Changing the side chains of a minibinder against a DUF1491 protein

The target is a bacterial protein containing a DUF1491 domain. The site considered here spans a helix near its C-terminus and the neighbouring strands and loops.

Target sequence: MIIELKSEILINAGIRAAERNFTNAYVTKRGDSEAGAIFVKVDTLDGYAKLFTRNLKYDLINENDVVEFVNLYPDKKLQNIDIDKRITKEIQIDSDCWIVEIEDKEGRNPFQNLNC

The starting design is a minibinder of 66 residues: QAYAFLDPARLPPDEQELFREERPRFRRLVRRPGLLDADSAETEAQAMHRYFRRRLARYRRARRRQ

Folding the sequences together gives this model.
Amino acid sequence: MIIELKSEILINAGIRAAERNFTNAYVTKRGDSEAGAIFVKVDTLDGYAKLFTRNLKYDLINENDVVEFVNLYPDKKLQNIDIDKRITKEIQIDSDCWIVEIEDKEGRNPFQNLNC
Amino acid sequence: QAYAFLDPARLPPDEQELFREERPRFRRLVRRPGLLDADSAETEAQAMHRYFRRRLARYRRARRRQ
Repeated sequence: MIIELKSEILINAGIRAAERNFTNAYVTKRGDSEAGAIFVKVDTLDGYAKLFTRNLKYDLINENDVVEFVNLYPDKKLQNIDIDKRITKEIQIDSDCWIVEIEDKEGRNPFQNLNC
Repeated sequence: QAYAFLDPARLPPDEQELFREERPRFRRLVRRPGLLDADSAETEAQAMHRYFRRRLARYRRARRRQ
């Protein structure tokens, strides 16, 4: 449905996706509704967390934005404190970003599978 | 399927100029210590384009209010 992928629409869709999977997810910082960067922290509940962000992609054939999230540290297990430091740095650089925090033992990101 | 990062060359001339004017600042931002280390999957170009997308949105909103 989304031809224009506004950040707030993606946030709301992601929260609903987490709810459908009985996954705790909440917006800990709101950002710019249209184009705010989105960071998703997934706390794996063992002292570690993953950090995802929306990858900027454009479908050249269909001429629309593509929803894709990438793990910023795919090959490394980082403690919550280190992930929080990165988030704090991103906020200081760009106060208009969105922060979502999710709790999931398997490290899954419900935003990854959004149907747009 | 053809996917691309936001390509400044495909933008209208005024938006291309915006990118050129902002590029040094974005480059400084992405090169700050602790942001893009060797373990990060995000490249400098990807991070710069993320910051530019936000700047572009603000520019477009300001243009619409004129």

All structures and binding effects described here are predicted by computation, and none has been measured in a laboratory. Each mutant is made from, and compared with, the best design so far, called the parent. The starting design has no reliably predicted position on the target, so its residues cannot be assigned contacts.

The first mutant combines p.Tyr3Lys, in the binder's N-terminal loop, with p.Arg64Tyr, near the end of its second helix. Predicted affinity is lower. The changes trade an aromatic ring for a positive charge at one end and do the reverse at the other, but the mutant cannot be placed reliably either, so no contact explains the loss.

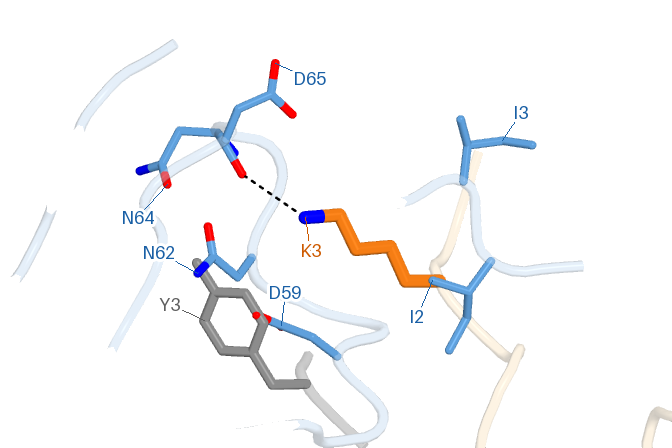
The p.Tyr3Lys site, with the parent laid onto the mutant's pose, the old side chain in gray, the new one in orange and target residues including Ile2, Ile3, Asp59 and Asp65 in blue. These views use one predicted model apiece and draw its polar contacts as dashes; only those that persist from model to model count as bonds in the text.

Next, p.Tyr3Pro alone replaces the same loop tyrosine. This also lowers predicted affinity. Proline restricts the backbone and removes its amide hydrogen, though with the binding mode still uncertain, neither effect can be tied to the result.

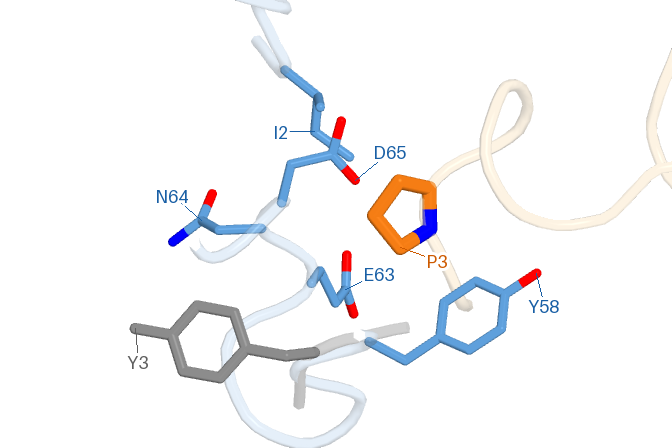
The p.Tyr3Pro site with target Ile2, Tyr58, Glu63 and Asp65, the parent laid onto the mutant's pose.

The change p.Glu42Leu puts a hydrophobic side chain in place of an acid in the loop between the binder's helices. The mutant has lower predicted affinity than the parent, and there is no dependable model of the complex to show why.

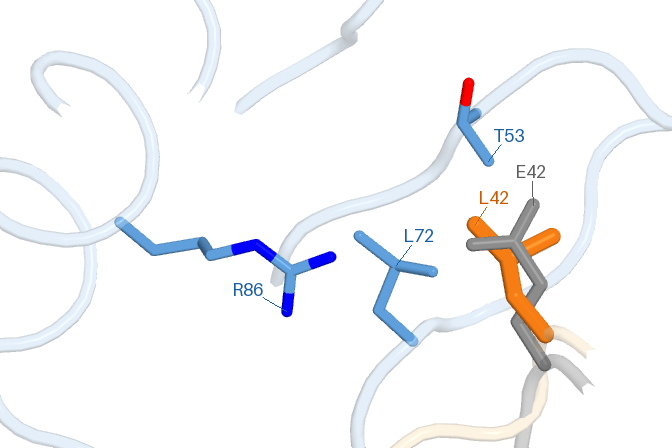
The p.Glu42Leu site with target Thr53, Leu72 and Arg86.

The pair p.Ala2Ile and p.Ser40Trp enlarges small residues in the N-terminal loop and the connecting loop, respectively. Predicted affinity falls. The added hydrophobic bulk does not settle the binder on the target, and the effects of the two changes cannot be separated.

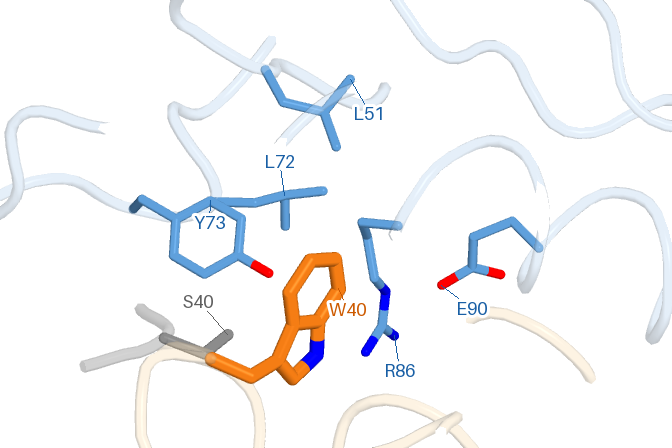
The p.Ser40Trp site with target Leu51, Leu72, Tyr73, Arg86 and Glu90.

Another mutant joins p.Ala41Pro in the connecting loop to p.Arg50Leu in the second helix. Its predicted affinity is lower, so the starting design remains the parent. A more constrained loop or the lost positive charge could be responsible, but the placement is too uncertain to tell.

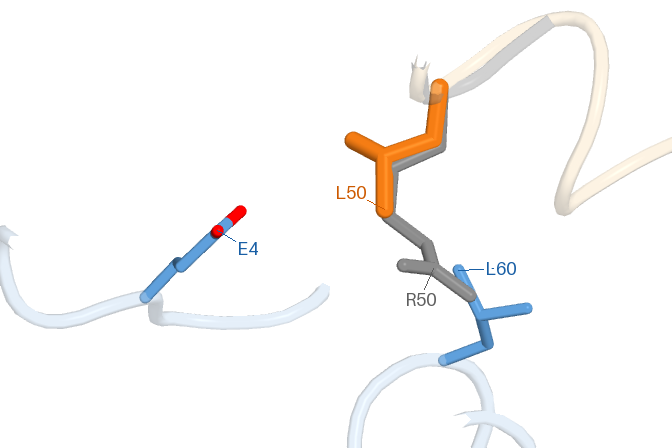
The p.Arg50Leu site with target Glu4 and Leu60, the parent laid onto the mutant's pose.

At the end of the binder's first helix, p.Pro33Leu replaces a proline with no assignable contacts. Predicted affinity is much higher, and the complex is now modelled with confidence. Binder Leu33 rests against Gln92 and Ile93 on the target helix, while its backbone forms a hydrogen bond with target Lys89. Leucine suits a helix better than proline and offers a longer nonpolar side chain, so it probably improves both the local backbone shape and the fit. This mutant becomes the parent.

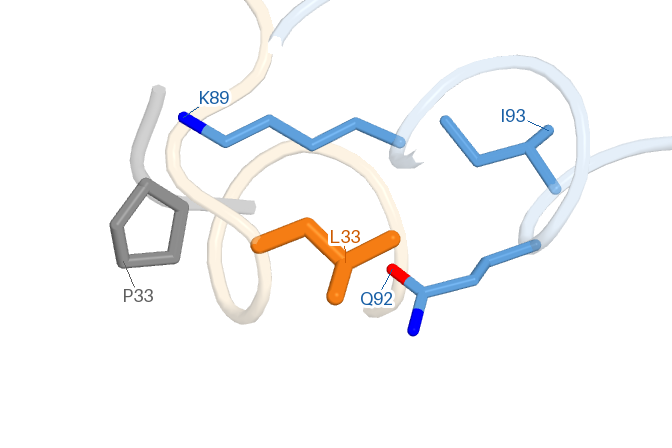
The p.Pro33Leu site with target Lys89, Gln92 and Ile93, the earlier binder laid onto the mutant's pose.

On this parent, p.Ala2Ile is combined with p.Glu42Ile. Binder Ala2 touches target Leu60, and their backbones share a hydrogen bond. Binder Glu42 lies against target Leu72 and forms a salt bridge with Arg86, close to the like charge of Glu90. Predicted affinity is much lower. The isoleucines still touch target Leu60 and Leu72, but the hydrogen bond and salt bridge are gone. New contacts from binder Ala41 to target Leu72 and from binder Arg58 to target Asp96 do not compensate. An acid at position 42 may be worth its nearby repulsion, which fits the earlier leucine result, although this pair does not isolate it.

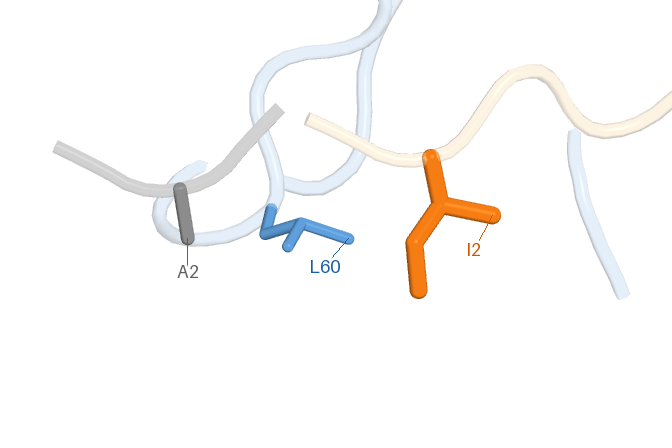
The p.Ala2Ile site with target Leu60, the parent laid onto the mutant's pose.

The next mutant carries p.Ser40Thr and p.Arg54Gln. Binder Ser40 only grazes target Leu72, Tyr73 and Arg86. Binder Arg54, in the second helix, touches target Asp32 and Ala35 and forms salt bridges with Asp94 and Asp96. Predicted affinity rises, and both changes are carried forward. Binder Thr40 hydrogen-bonds to target Arg86, while binder Gln54 touches target Ala35 and Asp94 and hydrogen-bonds to Asp96. Binder Arg58 now takes up a salt bridge with that same aspartate. The loop may be better anchored while the acidic patch keeps a positive partner, but neither change can be credited alone.

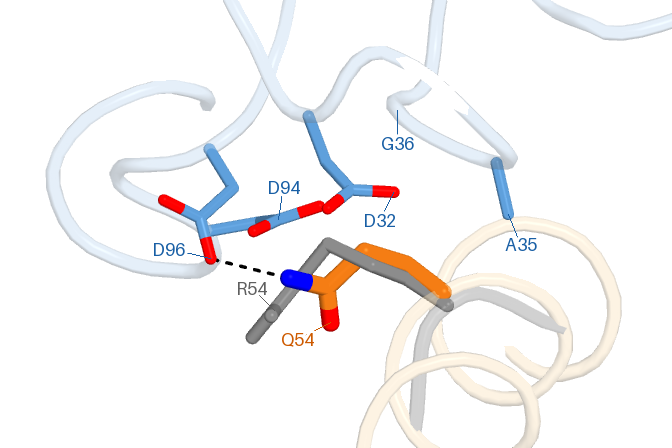
The p.Arg54Gln site with target Asp32, Ala35, Gly36, Asp94 and Asp96.

In the connecting loop, p.Asp39Ala trims a residue that lies against target Tyr73 and forms a salt bridge with Lys76. Predicted affinity drops sharply, and the binder no longer has a well-defined position. Alanine cannot pair with lysine, so this single change suggests that the carboxylate helps hold the loop on the target.

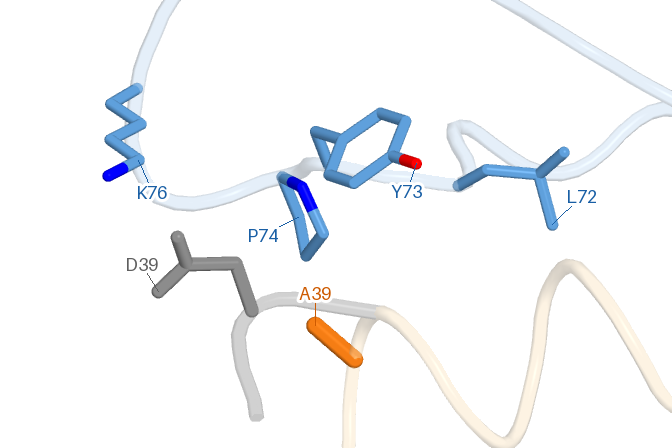
The p.Asp39Ala site with target Leu72, Tyr73, Pro74 and Lys76, the mutant laid onto the parent's pose.

The changes p.Ala41Glu and p.Arg64Tyr are made together. Binder Ala41 touches target Pro74 and shares a backbone hydrogen bond with Leu72, while binder Arg64 forms a salt bridge with target Glu34. The result is much lower predicted affinity. Binder Glu41 keeps the alanine's contacts, but Tyr64 finds no lasting partner. Elsewhere, binder Thr40 loses its hydrogen bond to target Arg86, and binder Arg53 lets go of target Ala35. The cost could come from the missing charge pair, these indirect losses or both.

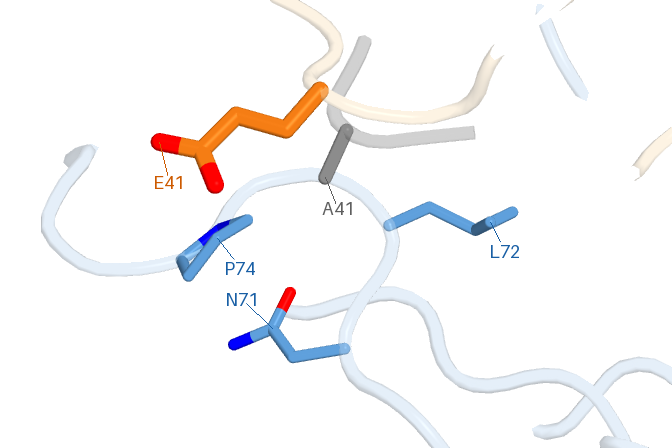
The p.Ala41Glu site with target Asn71, Leu72 and Pro74.

In the second helix, p.Tyr51Trp enlarges an aromatic residue that sits against target Ile93. Predicted affinity is far lower, and the complex cannot be modelled reliably. Tryptophan is bulkier and lacks the hydroxyl, so it may not fit a place that suits tyrosine.

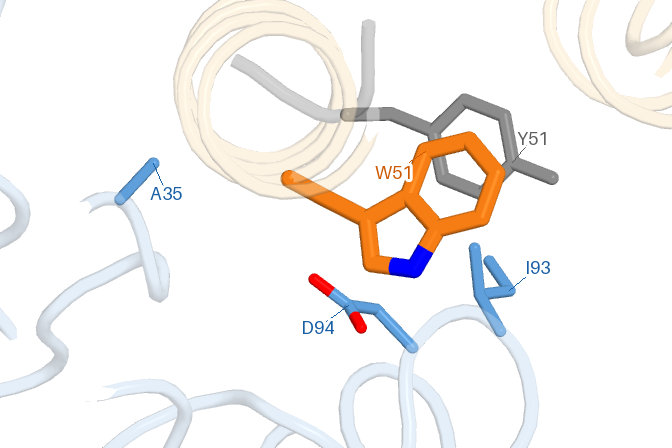
The p.Tyr51Trp site with target Ala35, Ile93 and Asp94, the mutant laid onto the parent's pose.

The pair p.Leu33Ala and p.Leu35Thr shortens side chains facing the target helix. Binder Leu33 covers target Lys89, Gln92 and Ile93, and binder Leu35, in the connecting loop, lies along target Arg86, Lys89, Glu90 and Ile93. Predicted affinity falls steeply, and the binding mode becomes uncertain. The leucines probably bury the isoleucine and the nonpolar stems of its polar neighbours, which shorter residues would do less well. The share of each change is unknown.

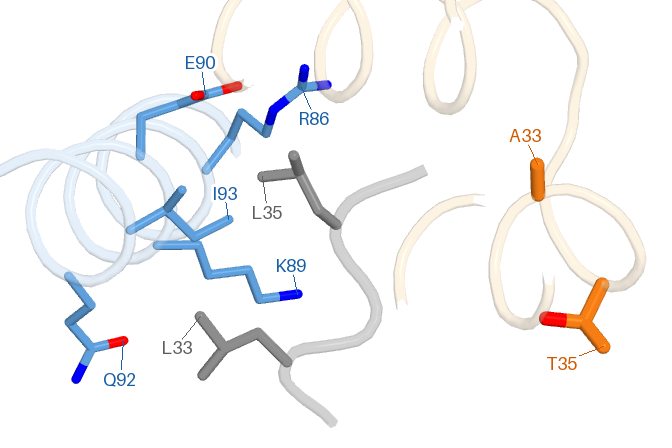
The p.Leu33Ala and p.Leu35Thr sites with target Arg86, Lys89, Glu90, Gln92 and Ile93, the mutant laid onto the parent's pose.

One turn apart on the second helix come p.Gln54Tyr and p.Arg58Lys. Binder Gln54 touches target Ala35 and Asp94 and hydrogen-bonds to Asp96, which also pairs with binder Arg58. This mutant has higher predicted affinity and becomes the parent. Binder Tyr54 spreads over target Ile3, Ala35, Gly36, Ala37 and Leu56, while binder Lys58 touches target Asp32 and forms salt bridges with Asp94 and Asp96. Binder Arg50 and Arg53 give up their contacts with target Ala37 and Ala35, respectively. A division of labour is plausible, with the ring covering a largely nonpolar surface and the lysine serving the acids, though neither change is tested alone.

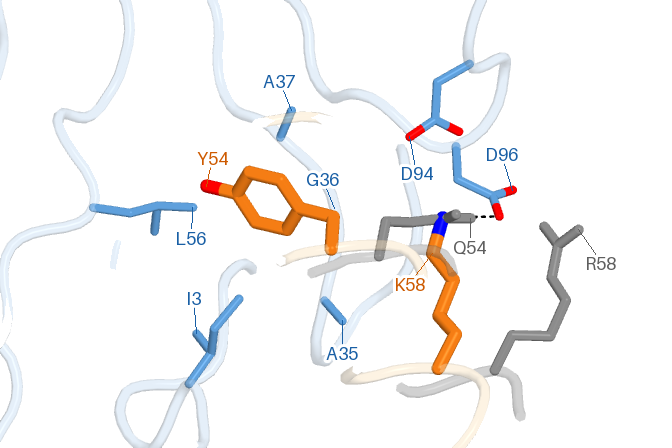
The p.Gln54Tyr and p.Arg58Lys sites with target Ile3, Ala35, Gly36, Ala37, Leu56, Asp94 and Asp96.

Now p.Tyr3Pro is paired with p.Gly34Ala. Binder Tyr3 has no persistent target contact, whereas the backbone of binder Gly34, just past the first helix, hydrogen-bonds to target Lys89. Predicted affinity is much lower, with no trustworthy placement. Glycine allows backbone angles that alanine disfavors, and the turn may need them. However, the proline lowers predicted affinity in the starting design and may contribute here too.

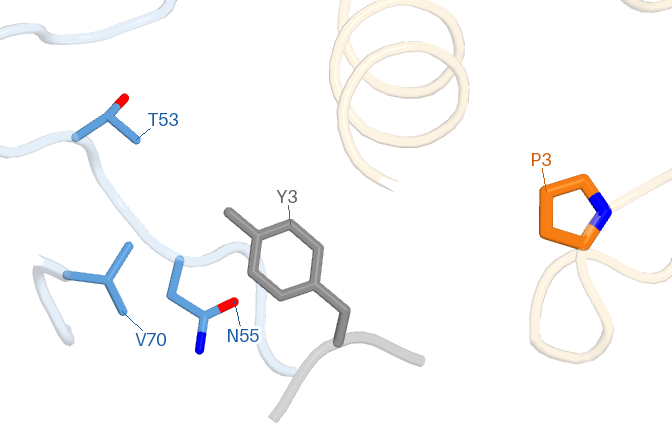
The p.Tyr3Pro site with target Thr53, Asn55 and Val70, the mutant laid onto the parent's pose.

The same p.Gly34Ala change is then combined with p.Arg55Gln, at a second-helix residue that makes no stable target contact. Again predicted affinity is far lower and the binder's position is unresolved. As the change common to both mutants, the loss of glycine is the likelier cause, although it is never isolated.

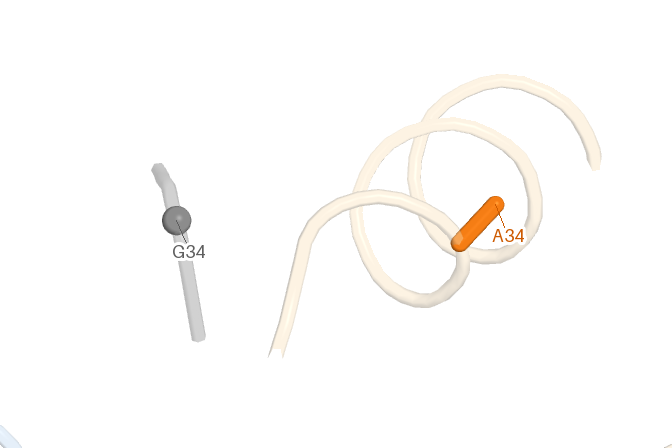
The p.Gly34Ala site, the mutant laid onto the parent's pose, with no target residue near enough to draw.

In the first helix, p.Val30Ala shrinks a residue that only brushes target Ile93. Predicted affinity goes down. The alanine keeps that faint contact, but binder Leu29 comes away from target Ile93, binder Thr40 loses a hydrogen bond to the backbone of target Leu72, and binder Tyr54 exchanges target Gly36 for Asp32. Binder Arg50 regains target Ala37, while binder Arg53 approaches the like charge of target Arg54. These scattered shifts suggest that valine helps position the residues around it.

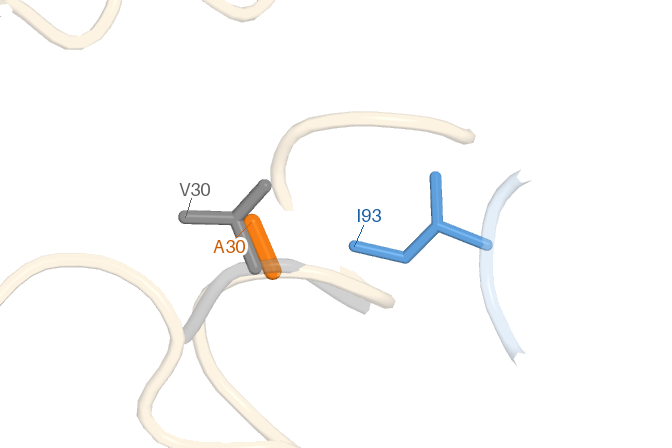
The p.Val30Ala site with target Ile93.

Another mutant carries p.Arg25Tyr and p.Leu35Ala. Binder Arg25, in the first helix, scarcely reaches target Ile93, while binder Leu35 lies along target Arg86, Lys89, Glu90 and Ile93. Predicted affinity is much lower, and no reliable complex emerges. Shortening the leucine is the more likely cause, in keeping with the threonine mutant at that position, but both cases include a second change.

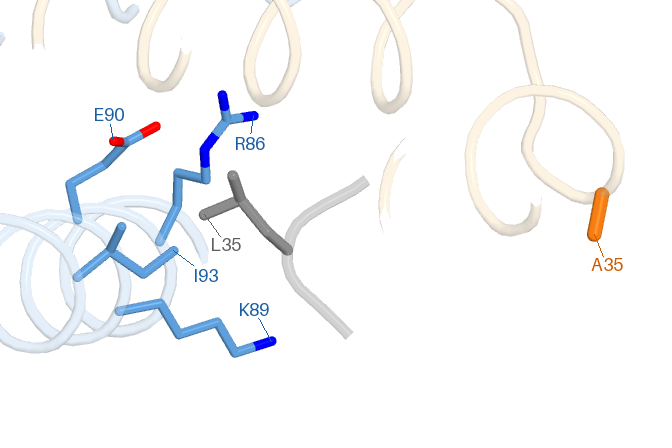
The p.Leu35Ala site with target Arg86, Lys89, Glu90 and Ile93, the mutant laid onto the parent's pose.

The best design overall differs from the start by p.Pro33Leu, p.Ser40Thr, p.Arg54Tyr (by way of glutamine) and p.Arg58Lys. Its predicted affinity is much higher than that of the starting design, and its interface is modelled with confidence.

Final sequence: QAYAFLDPARLPPDEQELFREERPRFRRLVRRLGLLDADTAETEAQAMHRYFRYRLAKYRRARRRQ

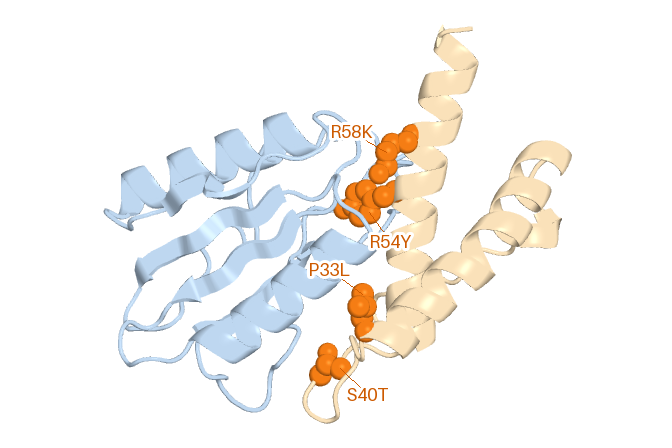
The whole final complex, with the target in pale blue, the binder in pale orange and the side chains that differ from the start as orange spheres.

Against this target, the predictions favor nonpolar cover for the helix around target Ile93. Leucine at binder position 33 has the clearest support, and binder Phe26, Leu29, Leu35 and Tyr51 complete the patch, with Val30 and Gly34 probably setting its shape. In the connecting loop, they favor acids at binder positions 39 and 42, facing target Lys76 and Arg86, and small residues between them, Thr40 and Ala41, that hydrogen-bond to the backbone of target Leu72.

Along the second helix, the favored design meets target Glu90 with a salt bridge from binder Arg50 and a hydrogen bond from binder Tyr51. It lays an aromatic ring at position 54 over the surface around target Ala35, and presents positive side chains, Lys58 and Arg61, to the target's acidic patch of Asp32, Glu34, Asp94 and Asp96. The predictions argue against proline at binder position 33, alanine at 30 or 39, tryptophan at 51 and hydrophobic replacements at 42. On the less direct evidence of paired changes, they also favor keeping glycine at 34 and a full-sized leucine at 35.